Designing a nanobody against the flagellar protein FliT

This site on FliT, a flagellar protein from the PVC group of bacteria, poses a problem of mixed chemistry. Acidic and basic side chains lie among hydrophobic ones on a largely helical surface, so a binder must cover the greasy parts without stranding the charges. All structures and binding outcomes here come from computation, not measurement.

Target sequence: MSDQEIIAVLVKERERCRQLVQLYQSLRAARDQGALPDPEVLQTANRILTQVLTHIRDLPRKPSTSLDTEDNRQEARRLLREIGDLLERAIVAERETRERATPKPAPPAGAVMNRAMRMYAGT

Starting nanobody: QVQLVESGGGLVQPGGRLRLSCAASGFTDIPFRMQWYRQSPGTERELVAAIGVWSGRTDYGDSVKGRFTISRDNAKTTVYLEMNSLKPEDTATYYCSALTHRTEYWGRGTQVTVSS

Structure prediction before any mutation:
Amino acid sequence: MSDQEIIAVLVKERERCRQLVQLYQSLRAARDQGALPDPEVLQTANRILTQVLTHIRDLPRKPSTSLDTEDNRQEARRLLREIGDLLERAIVAERETRERATPKPAPPAGAVMNRAMRMYAGT
Amino acid sequence: QVQLVESGGGLVQPGGRLRLSCAASGFTDIPFRMQWYRQSPGTERELVAAIGVWSGRTDYGDSVKGRFTISRDNAKTTVYLEMNSLKPEDTATYYCSALTHRTEYWGRGTQVTVSS
């Protein structure tokens, strides 16, 4: 997988994370008005979270062989920090809904993101 | 097994300083967010400060902005709370909290008392 392909994946997943934040914010707003969470919105949010984590999990395992230039490494680092911020915001918003979690197939978010951060962001 | 161990609490005069530490270990799903909460008798627990593990973004309760600083050790899951210009109303039990995707973990707390 080329540097451009890896960065393109990260750009796409950042956009999915922005959508995810919006969906959980809408669920939170409904809860603040005393409404139950919309099952369709919740299902869509869970699907997007699973897609993000799966696509990041499936990125190449060897960062030194995956990103060839310092510019690309810095871009990936920036994108992963932004994705991390969006996921942090989404999870906080999710925990403020009436349903805490689905017993779901989503990959373990901590393991996925920590691996990616070590491999591409240098942490 | 997951452990959150707070330290650094104590008795301090108004205007004084303290640094709280929270050592985290035993996580299999690594936290996204580390937090400090506090609670005084007869009150609800309130957020004092939070730090995003990957983003580094910090959040503070309104009553502590400009006086308290949360930070994290880059190589570890240790989180700090630098408390400056302490006031009697900062007297509380301070709790460390770690947020993972599915679970929130809590430490046992450390007492901070600000008194003349």
């Amino acid at each position: 997988m080329s540097d451009q392909e890896i960065i393109a994946v990260l750009v796409k997943e950042r956009e999915r994370c922005r959508q995810l934040v919006q969906l959980y914010q809408s669920l939170r707003a409904a809860r603040d008005q005393g409404a139950l969470p919309d099952p369709e919105v919740l299902q869509t949010a869970n699907r997007i979270l699973t897609q993000v984590l799966t696509h990041i999990r499936d990125l190449p395992r060897k960062p030194s062989t995956s990103l060839d230039t310092e510019d690309n490494r810095q871009e990936a680092r920036r994108l992963l920090r932004e994705i991390g911020d969006l996921l942090e915001r989404a999870i906080v918003a999710e925990r403020e809904t009436r349903e805490r979690a689905t017993p779901k197939p989503a990959p373990p978010a901590g393991a996925v993101m920590n691996r990616a951060m070590r491999m591409y962001a240098g942490t | 097994q997951v452990q959150l161990v707070e330290s650094g609490g104590g008795l301090v005069q108004p205007g004084g300083r303290l640094r709280l530490s929270c050592a985290a270990s035993g996580f299999t799903d690594i936290p996204f967010r580390m937090q400090w909460y506090r609670q005084s008798p007869g009150t609800e627990r309130e957020l004092v400060a939070a730090i995003g593990v990957w983003s580094g973004r910090t959040d503070y309760g309104d009553s502590v902005k400009g006086r308290f600083t949360i930070s994290r050790d880059n190589a570890k899951t240790t989180v700090y709370l630098e408390m400056n210009s302490l006031k009697p109303e900062d007297t509380a039990t301070y709790y460390c909290s770690a947020l993972t995707h599915r679970t929130e973990y809590w430490g046992r707390g450390t007492q901070v008392t600000v008194s003349s």

Numbering is sequential along each chain, with no antibody scheme applied. Initially, the binder's CDR1 places Phe32 against target Glu88 and Ile91, while CDR2 hydrogen-bonds to target Glu88 and pairs with Asp85. CDR3 reaches target Leu49, Ile91, Arg95 and Ala109. Each trial changes the nanobody and is compared with the current lead, the best design so far.

Problem 1. If F32M were adopted in CDR1, would it be worth keeping?

Solution. No, predicted binding declines. Phe32 rests on target Glu88 and Ile91, whereas methionine meets Gly84, Leu87 and Ile91 in a shifted pose. Binder Arg33 gains a salt bridge to target Glu88, but the backbone of binder residues 53 to 55 loses its hydrogen bonds to that glutamate. The rigid ring may help keep CDR2 aligned.

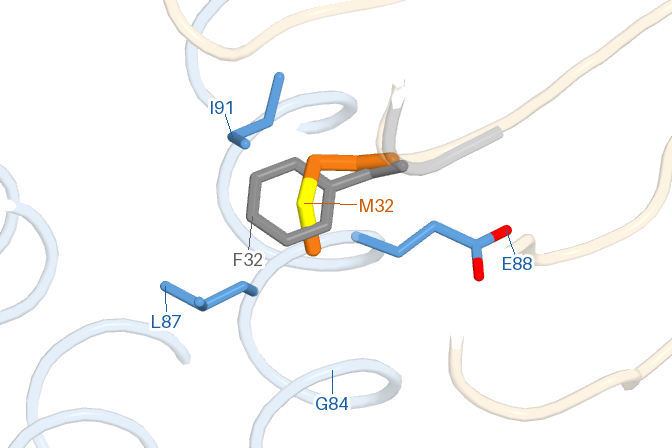
F32M near target Gly84, Leu87, Glu88 and Ile91, with the old side chain gray, the new one orange and target residues blue. Each close-up shows one of several predicted models, with close polar atoms joined by dashes; the text follows the consensus of the predictions, so the two can differ.

Problem 2. What is the expected effect of R33S, in CDR1?

Solution. It is expected to diminish binding sharply, leaving no reliable pose. Arg33 only grazes target Val92, so its contacts do not explain the loss.

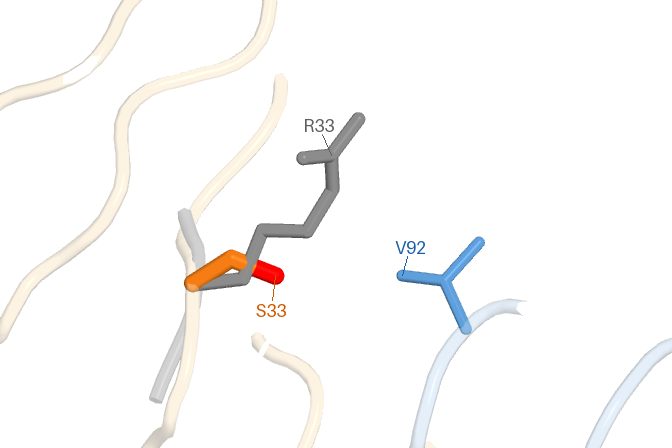
R33S overlaid on the earlier pose, near target Val92.

Problem 3. Do G52Y in CDR2 and H101W and R102S in CDR3 together reduce affinity?

Solution. Yes, predicted affinity falls steeply, and no dependable complex forms. In the current lead, His101 lies against target Leu49, Ile91 and Ala109, while Gly52 and Arg102 hardly meet the target. Tryptophan might crowd the histidine's site, but this trial cannot separate the changes.

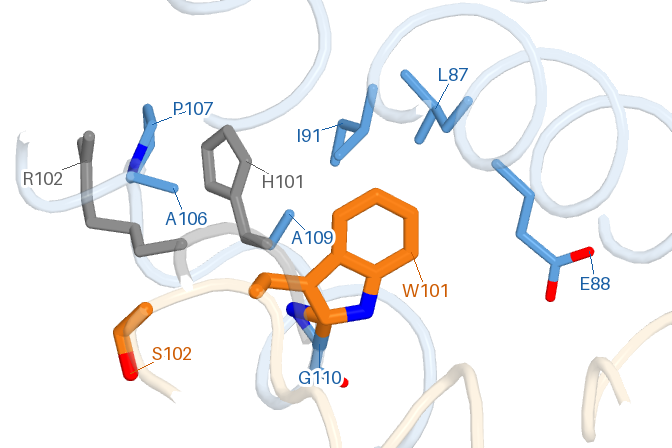
H101W and R102S, with target Leu87, Glu88, Ile91 and Ala109.

Problem 4. Is the CDR2 variant W54G worth synthesizing for tighter binding?

Solution. No, it is predicted to bind far worse, with no convincing pose. Trp54 covers target Gly84 and Met113 and hydrogen-bonds to Asn114 and, through its backbone, Glu88. Glycine removes the ring that apparently bridges two target helices, and may also loosen the loop.

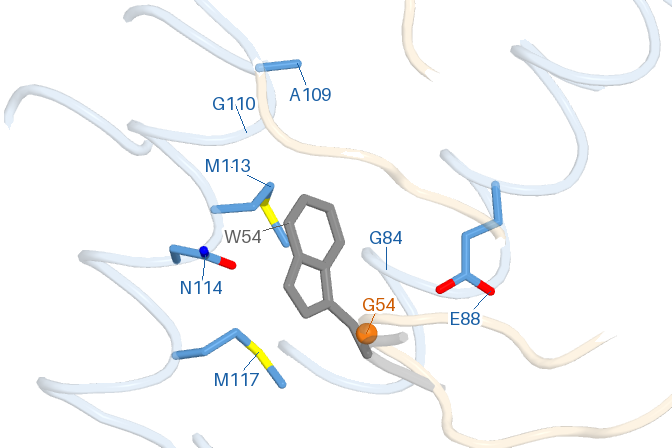
W54G overlaid on the earlier pose, near target Gly84, Glu88, Met113 and Asn114.

Problem 5. What happens to binding when CDR3 carries R102G?

Solution. Predicted binding stays about level. Arg102 brushes target Arg95, Ala101 and Thr102, and glycine just as lightly brushes Arg95 and Arg98. The arginine seems to contribute little. The starting design remains the current lead.

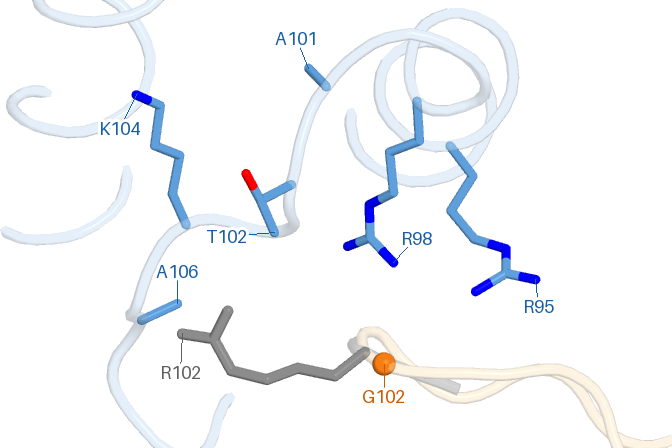
R102G near target Arg95, Arg98, Ala101 and Thr102.

Problem 6. Where does the variant with I30T, F32D and R102I land relative to the current lead?

Solution. Far below it in predicted binding, without a settled pose. Ile30 ordinarily leans on target Asn114, Phe32 covers Glu88 and Ile91, and Arg102 is peripheral. Aspartate at 32 would put negative charge beside a glutamate and a hydrophobic side chain, a plausible but unisolated cause.

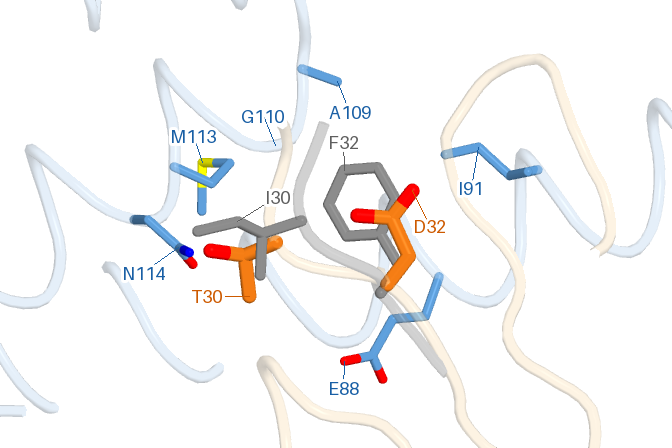
F32D and I30T overlaid on the earlier pose, near target Glu88, Ile91 and Asn114.

Problem 7. Would G52D be worth adopting in CDR2?

Solution. No, modelled binding declines greatly and the pose becomes uncertain. Gly52 sits at the edge of contact with target Glu88. An aspartate there probably suffers repulsion from this acidic patch, which also includes Asp85.

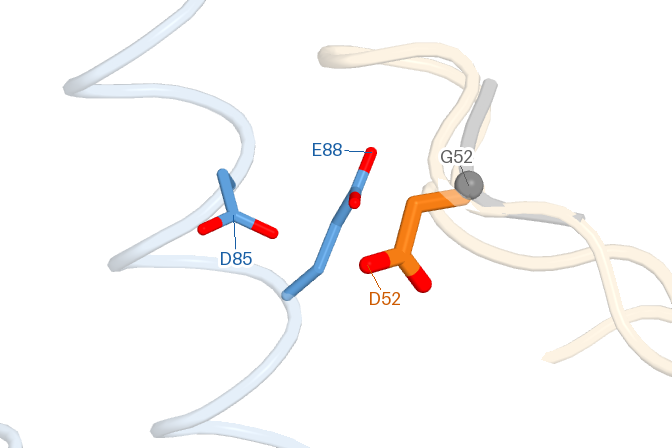
G52D overlaid on the earlier pose, near target Asp85 and Glu88.

Problem 8. What effect should G52Y have on its own?

Solution. It is expected to enhance binding. Where glycine scarcely reaches target Glu88, tyrosine lies against it, offering a broad, uncharged surface. Binder His101 gains a backbone hydrogen bond to target Arg95 but leaves Leu49, and binder Glu104 loses its salt bridge to Arg95. G52Y enters the current lead. The loss in trial 3 therefore seems to involve the accompanying CDR3 changes.

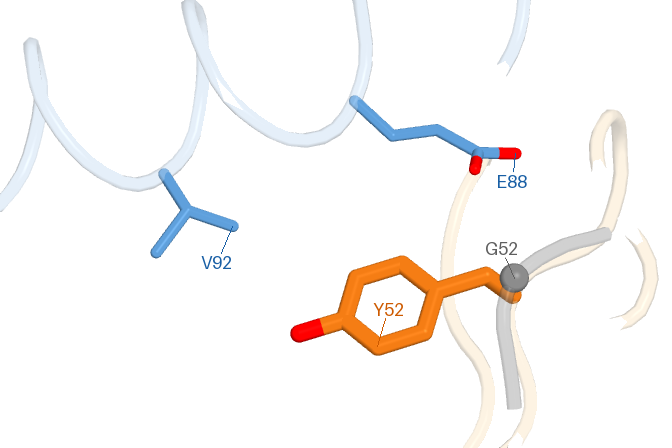
G52Y near target Glu88 and Val92.

Problem 9. Does R57P, in CDR2, reduce affinity?

Solution. Yes, predicted affinity drops heavily, with no trustworthy pose. Arg57 forms a salt bridge with target Asp85 and lies against Arg89 despite their like charges. Proline removes the salt bridge and constrains the backbone, and either could matter.

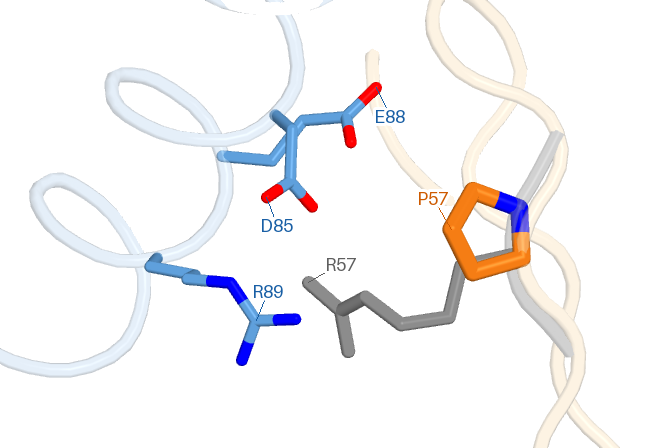
R57P overlaid on the earlier pose, near target Asp85, Glu88 and Arg89.

Problem 10. Is F32I worth synthesizing for tighter binding?

Solution. No, it is predicted to bind much worse. Phe32 now spans target Glu88, Ile91 and Val92, but isoleucine reaches only Ile91. Binder His101 also loses its backbone bond to target Arg95. Together with F32M, this suggests that the flat ring supplies something hydrophobicity alone does not.

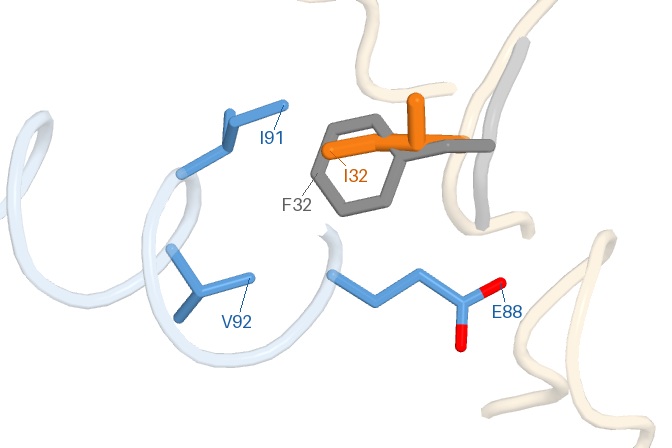
F32I near target Glu88, Ile91 and Val92.

Problem 11. What happens to binding when CDR1 carries I30F?

Solution. Predicted binding improves, and I30F joins the current lead. Ile30 touches target Gly110 and Asn114, yet phenylalanine makes no consistent contact with the target, so the contacts leave the gain unexplained.

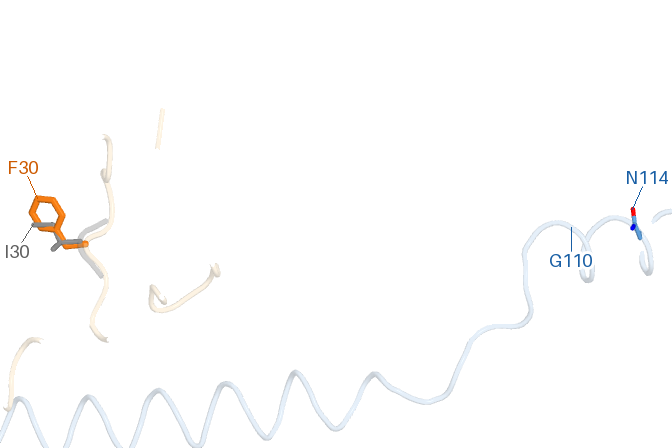
I30F near target Gly110 and Asn114.

Problem 12. Where does the CDR3 variant with T100S, R102N and E104D land?

Solution. Above the current lead in predicted binding, so all three changes are carried forward. Ser100 preserves threonine's backbone hydrogen bond to target Arg95. Asn102 hydrogen-bonds to target Arg98, where arginine brought like charges together. Asp104 forms a salt bridge with target Arg95, which glutamate only skimmed.

Elsewhere, binder Val53 regains its backbone bond to target Glu88 and His101 meets target Pro105, while Leu99 draws away from target Arg95. A less positive loop plausibly suits this basic patch, though no single change can take the credit.

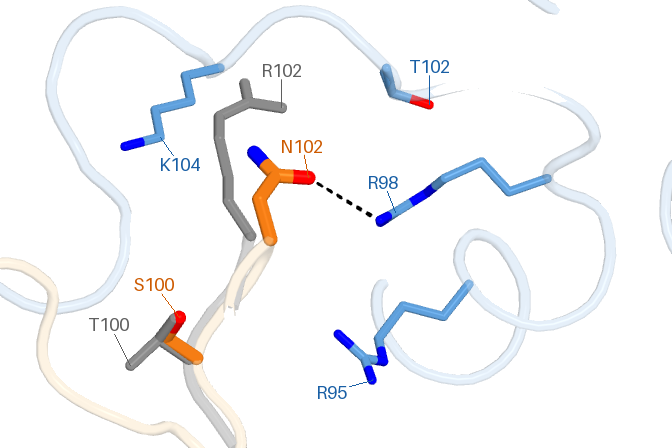
R102N and T100S, with the old binder overlaid on the new pose, near target Arg95 and Arg98.

Problem 13. Would V53N, W54I and L99W be worth adopting together?

Solution. No, predicted binding declines severely, and no clear pose emerges. Val53 bonds to target Glu88 through its backbone, and Leu99 has little contact with Arg95. Trp54 now covers target Gly84, Leu87, Glu88, Ile91, Ala109 and Met113. Isoleucine is unlikely to replace that surface, although the other changes may contribute.

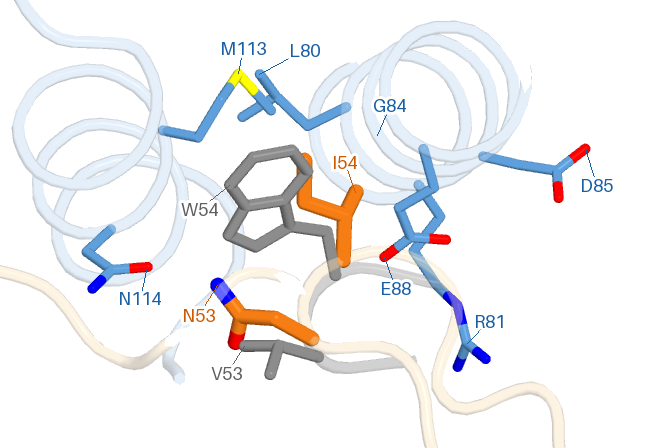
W54I and V53N overlaid on the earlier pose, near target Gly84, Glu88, Met113 and Asn114.

Problem 14. What is the expected effect of N102G?

Solution. It is expected to diminish binding greatly, with the pose left unresolved. Glycine cannot make asparagine's side-chain contact with target Arg98, to which Asn102 hydrogen-bonds. Yet glycine is tolerated in trial 5, so the revised CDR3 may depend on this bond, or on backbone restraint, in a way the original does not.

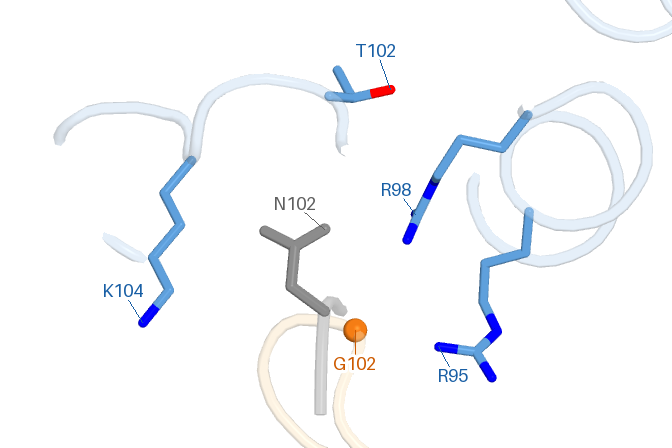
N102G overlaid on the earlier pose, near target Arg95 and Arg98.

Problem 15. Do F30Q, F32E and W54M together reduce affinity?

Solution. Yes, computed affinity falls a long way, without a credible pose. In the current lead, Phe30 rests on target Gly110 and Ala111, Phe32 on Glu88, Ile91, Val92 and Arg95, and Trp54 bridges two helices. All three rings disappear and an acid arrives near target Glu88, so the cause cannot be narrowed down.

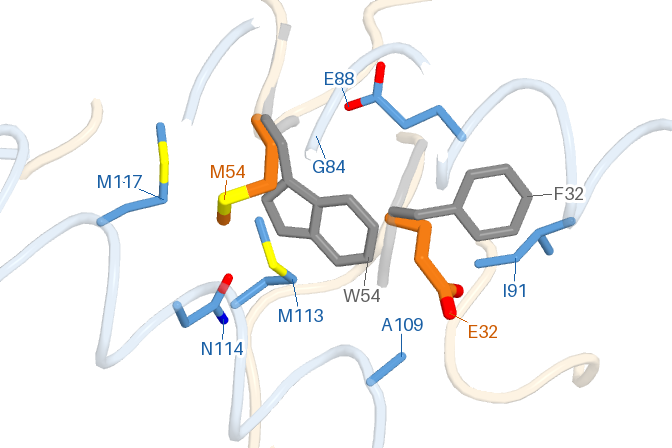
W54M and F32E overlaid on the earlier pose, near target Glu88, Ile91 and Met113.

Problem 16. Is the CDR3 variant S100E worth synthesizing for tighter binding?

Solution. Probably not, as predicted binding looks unchanged. Both residues bond to target Arg95 through the backbone, which may explain the tolerance. Binder Asp29 gains contacts with target Pro108, Gly110 and Ala111, while Phe30 loses target Ala111 and Trp54 loses its bond to target Asn114. Ser100 stays.

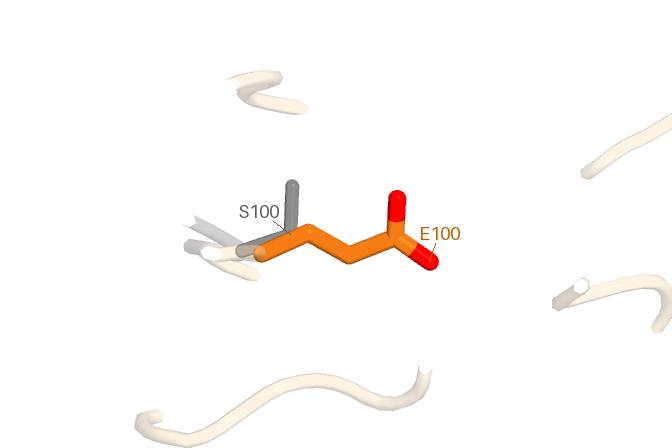
S100E, with no target residue close enough to be drawn.

Problem 17. What happens to binding when CDR2 carries Y52M?

Solution. Predicted binding deteriorates. Methionine still lies against target Glu88, as tyrosine does, and binder Phe30 trades target Ala111 for Asn114. These contacts explain little, but a flexible chain may cover the glutamate less well than a ring.

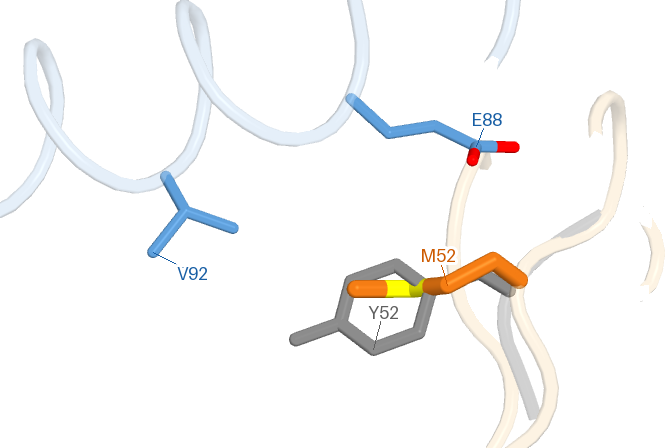
Y52M near target Glu88 and Val92.

Problem 18. Where does Y52T land relative to the current lead?

Solution. Far below it, according to the prediction, which finds no reliable pose. Threonine is probably too short to reproduce tyrosine's contact with target Glu88. Since glycine supports a pose in earlier designs, branching next to the backbone may also be unwelcome.

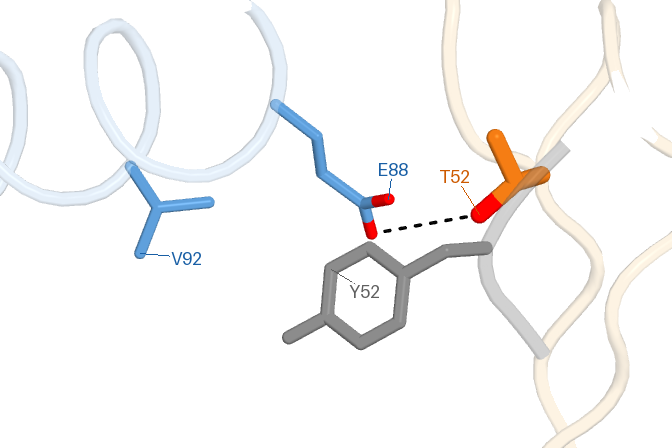
Y52T near target Glu88 and Val92.

Problem 19. Would F32L, W54L and S55R be worth adopting together?

Solution. No, predicted binding declines steeply and no firm pose remains. Leucines replace both rings that cover target Glu88 and Ile91. Ser55 sits against target Asp85 and hydrogen-bonds to Glu88 through backbone and side chain. Arginine complements those charges but may be too bulky, and the individual effects are unknown.

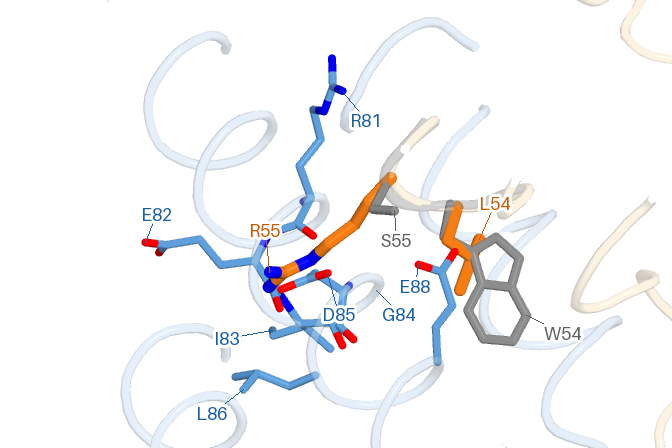
W54L and S55R overlaid on the earlier pose, near target Gly84, Asp85 and Glu88.

The best design comes from trial 12 and carries I30F, G52Y, T100S, R102N and E104D. It is predicted to bind far better than the start, with moderate confidence in its modelled interface.

Final nanobody: QVQLVESGGGLVQPGGRLRLSCAASGFTDFPFRMQWYRQSPGTERELVAAIYVWSGRTDYGDSVKGRFTISRDNAKTTVYLEMNSLKPEDTATYYCSALSHNTDYWGRGTQVTVSS

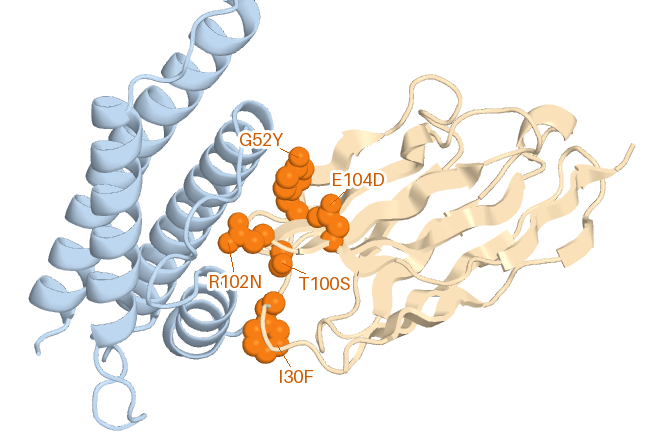
The final complex, with the target pale blue, the binder pale orange and side chains that differ from the start as orange spheres.

The predictions favor aromatic cover around target Glu88 and Ile91, supplied by binder Phe32, Tyr52 and Trp54, with the tryptophan extending to target Met113 and Asn114. They also favor Phe30, for less clear reasons. On the acidic side, the preferred design hydrogen-bonds to target Glu88 through binder residues 53 to 55, including the small, polar Ser55, and pairs Arg57 with target Asp85.

On the basic side, the predictions favor neutral polar or acidic partners, with binder Asn102 at target Arg98 and Asp104 at target Arg95. Binder His101 links target Ile91, Glu94, Arg95, Arg98 and Pro105, while position 100 accepts serine or glutamate. The predictions disfavor removing the central rings, placing an acid at 52 or proline at 57, putting glycine at 102 in the revised loop, and shortening Arg33 to serine, however slight its contact appears.